Interviewer: The target is the Holliday junction resolvase of fowlpox virus: MIICSVDIGIKNPAYAIFNYDNTSNTIKLIAIEKSDWTKNWERSVARDLTRYNPDVVILEKQGFKSPNSKIIYFIKGFFYNSNTKVIVRNPTFKGGSYRNRKKQSIDVFIQKISEYTDYKNDILNKYTKLDDIADSFNLGLSYMESLLKKCKISKD

The starting binder is a nanobody: EVQLVESGGGVVQPGGSLRLSCAASGFTISDNAVYWYRQAAGIERELIASILSNGKINYVDSVKGRFTISRDNSENTMYLQMNSLRAEDTGLYYCASVRRSPADPGNARLYWGQGTLVTVSS

A model of the two together, with the target as the first chain:
Amino acid sequence: MIICSVDIGIKNPAYAIFNYDNTSNTIKLIAIEKSDWTKNWERSVARDLTRYNPDVVILEKQGFKSPNSKIIYFIKGFFYNSNTKVIVRNPTFKGGSYRNRKKQSIDVFIQKISEYTDYKNDILNKYTKLDDIADSFNLGLSYMESLLKKCKISKD
Amino acid sequence: EVQLVESGGGVVQPGGSLRLSCAASGFTISDNAVYWYRQAAGIERELIASILSNGKINYVDSVKGRFTISRDNSENTMYLQMNSLRAEDTGLYYCASVRRSPADPGNARLYWGQGTLVTVSS
């Protein structure tokens, strides 16, 4: 199962692509990338989110008046009649200040990425601003961890 | 300029102990996550211990109970106390930490030290 988790934004969107094998319960990070949706954003979103032919697209729930809401609605509409499922999830890190949640997201990303890819050093050294890729990674990992938890409960 | 400098590596007998130090300059470690990595010959660096920004400490199973990560904020230095050393602990040890923009904690980059060699041999 190919999972695409998206950190939505016009200037600094990021997405992480995972392969989740529910037979072996194996998670692998296939790709993690920053993009730029400032020009022709509908076309750019569609290009980026179809590139790896995902089975699931994961989005973070936005506030009522968020400027990112239009992008969420476009993604939902774009995949409506496709084999790709769009799932909207609550934020991965809750509570505390914005500053502390951003620190936590980056800290956890650095701590966990080596479990899911052999190319962690290339990824960690490529970007001078880690927050967007960290947020996309943690969003996808949180979804897959919830699937593993449900599978364990179902077998019990 | 951000710089991390490891020291304290050397040759030690199995069952021995070493204390690694990592001195930071160009930023303060007290508000940032700190990490120790190990690289054996022919293998990618692997994370072995961390202190996150919220103070949580983590170890991989292979070092748990034998290694202790700590930091001294007044010396801007992190440490790895390594006890009950084994031959498989031989490798290059790297410290790493995150430098953040004061204005934007999301503007964060990971920096590495040069590495210090630990050799465990009889």

Where is the site?

Designer: It is mostly helical, running from target Arg99 to Gln111 and from Lys120 to Asp131, with a loop at Thr128 and Lys129. Numbering is sequential along each chain, including the nanobody. All structures and binding effects here come from computation rather than measurement.

Interviewer: What does P105Q do in CDR3?

Designer: Predicted affinity is essentially unchanged, so the starting design remains our baseline. Proline rests against target Arg99 and Lys102, while glutamine keeps only Arg99. Contacts gained elsewhere may offset the losses.

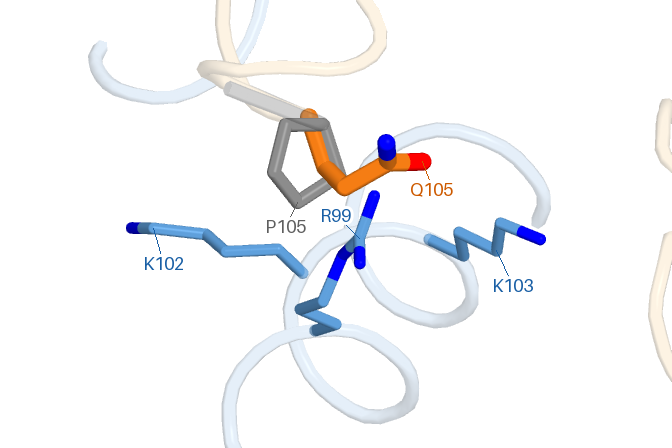
P105Q near target Arg99, Lys102 and Lys103, with the old side chain gray, the new one orange and target residues blue. Only one of the repeated predictions is pictured each time, with dashes for its possible hydrogen bonds; the text follows the consensus of the predictions, so the two can differ.

Interviewer: And R100Y, in the same loop?

Designer: Predicted affinity rises, and this mutant becomes the baseline. Both side chains lie against target Lys103, but arginine's salt bridge to Asp107 becomes a hydrogen bond from tyrosine. A neutral ring may suit that lysine better than another positive charge does.

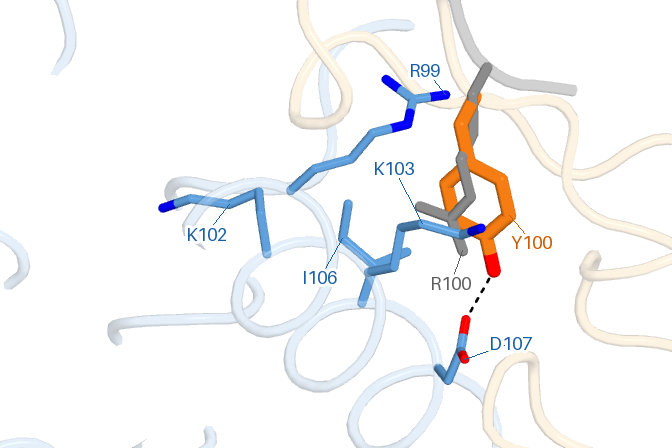
R100Y among target Arg99, Lys102, Lys103, Ile106 and Asp107.

Interviewer: What about N32D in CDR1?

Designer: The predicted effect is slightly negative, so Asn32 stays. Either residue only grazes target Lys103, and aspartate forms no salt bridge with it. The contacts don't explain the dip.

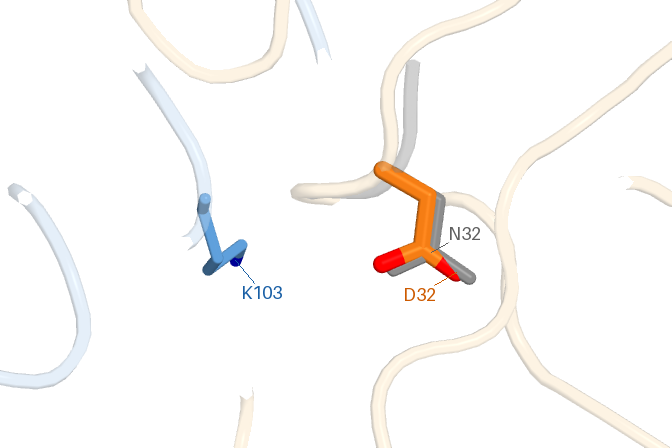
N32D beside target Lys103.

Interviewer: How does N54L+N58L+S101L fare, across CDR2 and CDR3?

Designer: It is predicted to diminish binding slightly and is set aside. Binder Leu54 gains contact with target Asn100, and Leu58 meets Gln111 as asparagine does. However, binder position 101 loses its backbone hydrogen bond to target Arg99, and binder Tyr35 loses its bond to the Asp107 backbone. No single mutation can be blamed.

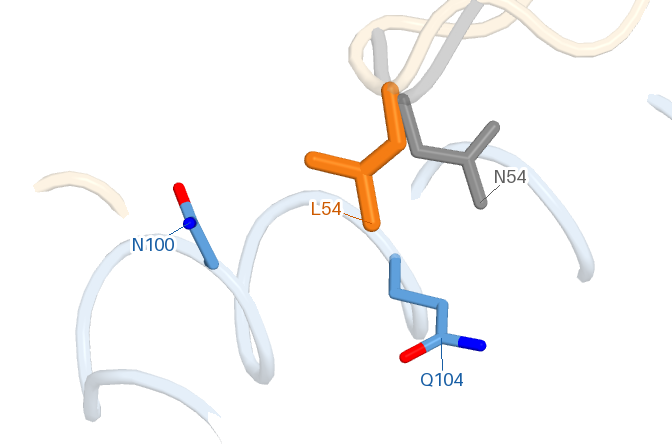
N54L with target Asn100 and Gln104.

Interviewer: What happens with R99K+S101N+N107I in CDR3?

Designer: Together they are predicted to boost binding, and all three join the baseline. Binder Ile107 settles against target Lys129, which asparagine merely skims, perhaps using the lysine's hydrocarbon stem. Binder position 99 has no lasting contact either way, while Asn101 only brushes target Arg99 in this model, replacing a backbone hydrogen bond. The credit belongs to the set.

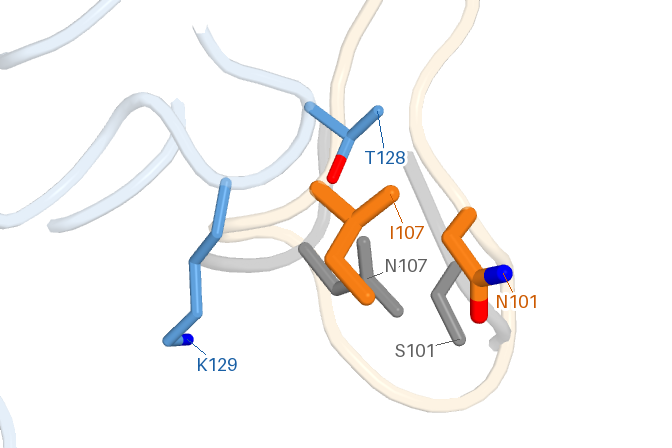
N107I and S101N with target Thr128 and Lys129.

Interviewer: And N101W on that baseline?

Designer: The predicted effect is neutral, so Asn101 remains. Tryptophan hardly reaches target Arg99 either, suggesting that its large ring finds little to cover.

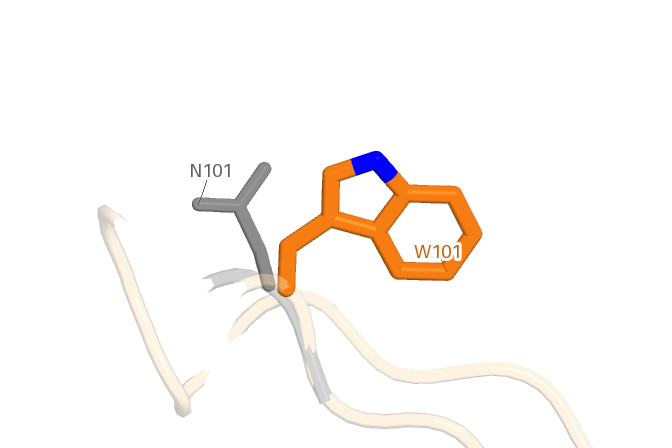
N101W, with no target residue near enough to draw.

Interviewer: What about K99Y+G106S+I107N, also in CDR3?

Designer: Predicted affinity falls sharply, and the baseline stands. Binder Gly106 hydrogen-bonds backbone to backbone with target Leu130 and Asp131, whereas Ser106 bonds to Lys129, and the nanobody shifts position. Binder Asn107 still meets Lys129, and Tyr99 finds no steady partner. Disrupted backbone pairing is a plausible cause, though this mutant doesn't isolate it.

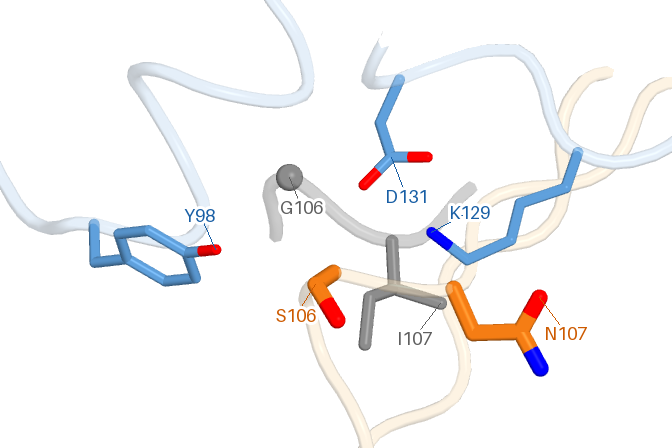
G106S and I107N near target Tyr98, Lys129 and Asp131, with the old binder overlaid on the new pose.

Interviewer: Back in CDR1, what does D31W do?

Designer: Predicted binding holds about level, and Asp31 is retained. Its backbone hydrogen bond to target Lys103 gives way to a glancing touch from tryptophan, so that bond appears dispensable.

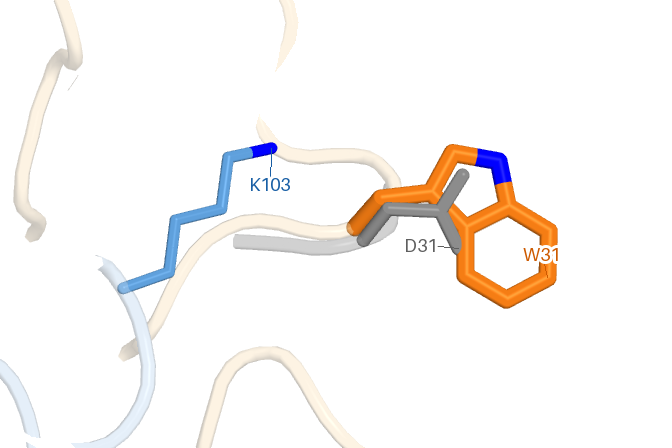
D31W beside target Lys103.

Interviewer: And next door, N32S?

Designer: The predicted effect is slightly positive, so Ser32 enters the baseline. Asparagine skims target Lys103, while the smaller serine makes no consistent contact. The interface offers no clear explanation for the gain.

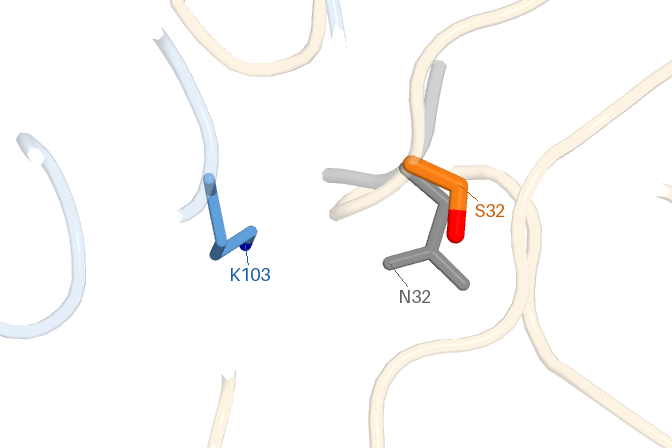
N32S with target Lys103.

Interviewer: How does Y100Q fare in CDR3?

Designer: It is predicted to diminish binding greatly, so tyrosine stays. Glutamine still leans on target Lys103 but lacks the hydrogen bond to Asp107. Since arginine and tyrosine both engage that aspartate, this position seems to reward reaching it, with the ring perhaps adding better packing.

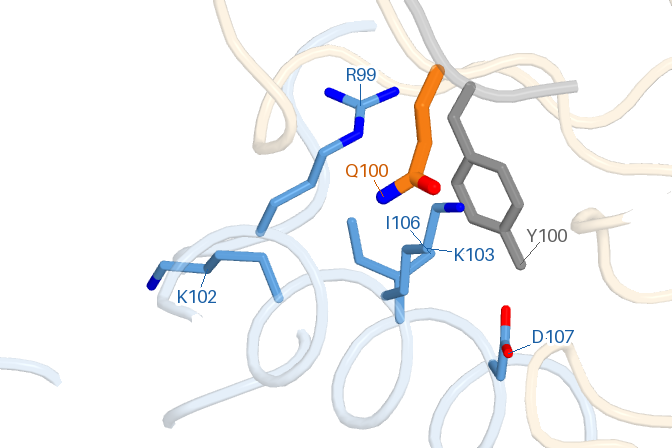
Y100Q among target Arg99, Lys102, Lys103, Ile106 and Asp107.

Interviewer: What about S53R in CDR2?

Designer: Predicted affinity falls a little, and the mutation is dropped. Serine hydrogen-bonds to target Asp107 through both backbone and side chain. Arginine only rests against Asp107, bonds to target Asn100 instead, and brings positive charge close to Lys103, probably an unfavorable trade.

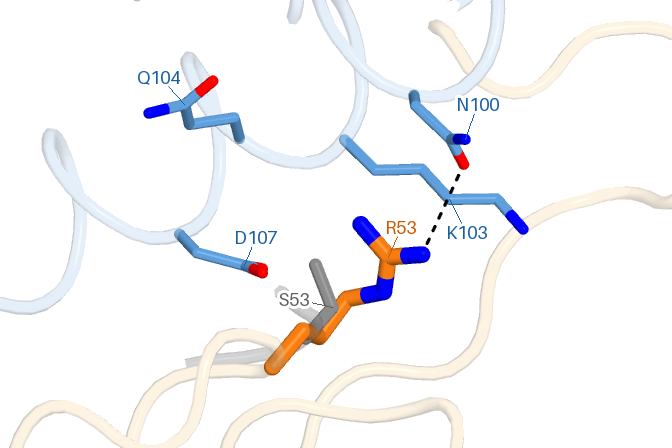
S53R with target Asn100, Lys103, Gln104 and Asp107.

Interviewer: And G106P in CDR3?

Designer: The predicted effect is strongly negative, so glycine remains. Proline touches target Arg99 and Lys102 but forfeits the backbone pairing with Leu130 and Asp131. Binder Asp104 also loses its salt bridge to target Lys129. Proline has no backbone NH to donate, yet the serine-containing mutant loses this pairing too, suggesting that glycine's small size or flexibility matters.

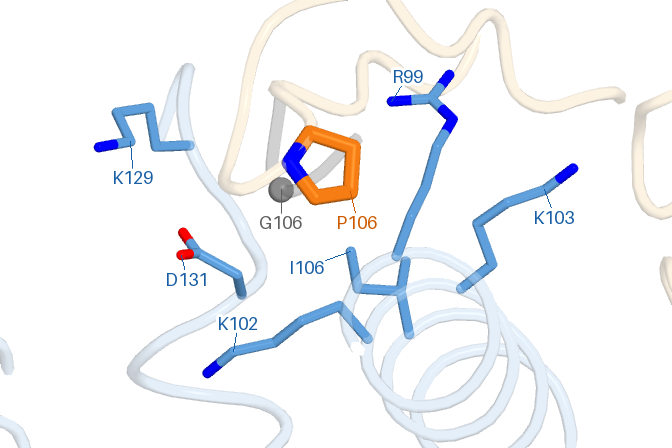
G106P amid target Arg99, Lys102, Lys129 and Asp131.

Interviewer: What does N101D do in that loop?

Designer: Predicted affinity barely moves, leaving the baseline as it is. In this comparison, both residues hydrogen-bond to target Arg99 through their backbone, which may be why the added charge matters little.

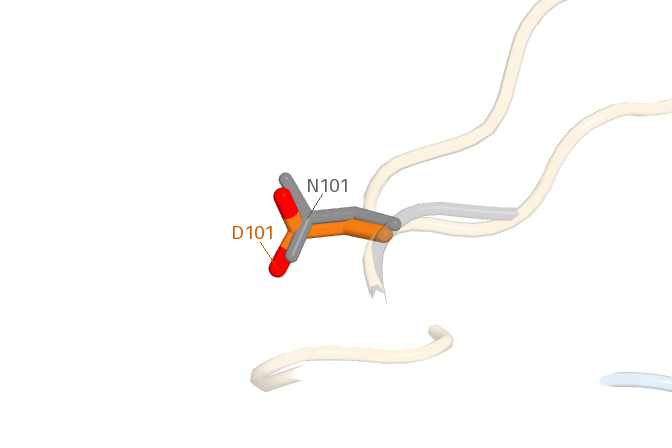
N101D, with no target residue close enough to show.

Interviewer: And L52Q+A108M+L110D, spanning CDR2 and CDR3?

Designer: Predicted affinity falls steeply, and the mutant is discarded. In the baseline, binder Leu52 lies against target Asp107 and Gln111, Ala108 against target Ile106, and Leu110 against target Ile110 and Leu124. The mutant cannot be placed reliably, so its contacts are unknown. Burying a charge or crowding a small space could be responsible, but the mutations' effects cannot be separated.

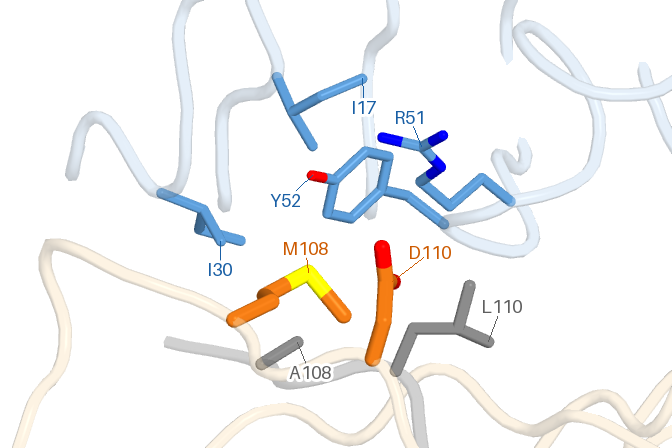
A108M and L110D near target Ile17, Ile30, Arg51 and Tyr52, with the old binder overlaid on the new pose.

Interviewer: Which design comes out best overall?

Designer: The one carrying N32S+R99K+R100Y+S101N+N107I. Its predicted binding is far better than the starting design's, and its interface is modelled with confidence. Its sequence is: EVQLVESGGGVVQPGGSLRLSCAASGFTISDSAVYWYRQAAGIERELIASILSNGKINYVDSVKGRFTISRDNSENTMYLQMNSLRAEDTGLYYCASVKYNPADPGIARLYWGQGTLVTVSS

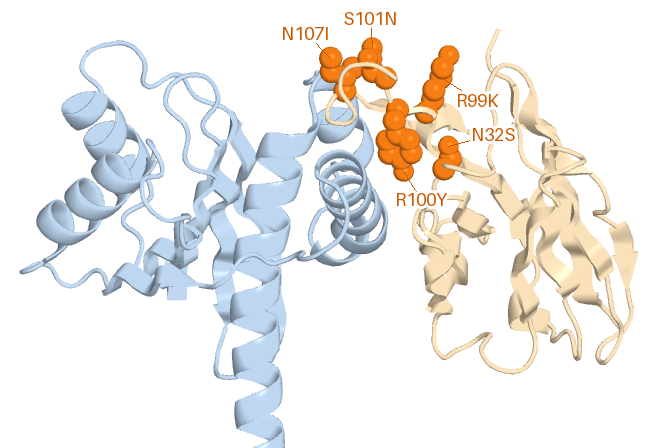
The final complex, with the target pale blue, the binder pale orange and side chains that differ from the start as orange spheres.

Interviewer: So what does this target want from a binder?

Designer: The predictions favor neutral hydrogen-bond donors around target Asp107, particularly binder Tyr100 and the small Ser53, with Tyr35 bonding to the aspartate's backbone. They favor glycine at binder position 106, pairing with the backbone of target Leu130 and Asp131. Binder Leu52, Ile107, Ala108 and Leu110 supply nonpolar packing, though none is tested alone. Binder positions 31, 101 and 105 tolerate the single substitutions tried, and position 32 slightly prefers serine. The predictions argue against glutamine at binder position 100, arginine beside target Lys103, replacing Gly106, and introducing polarity, bulk and charge together across the nonpolar contacts.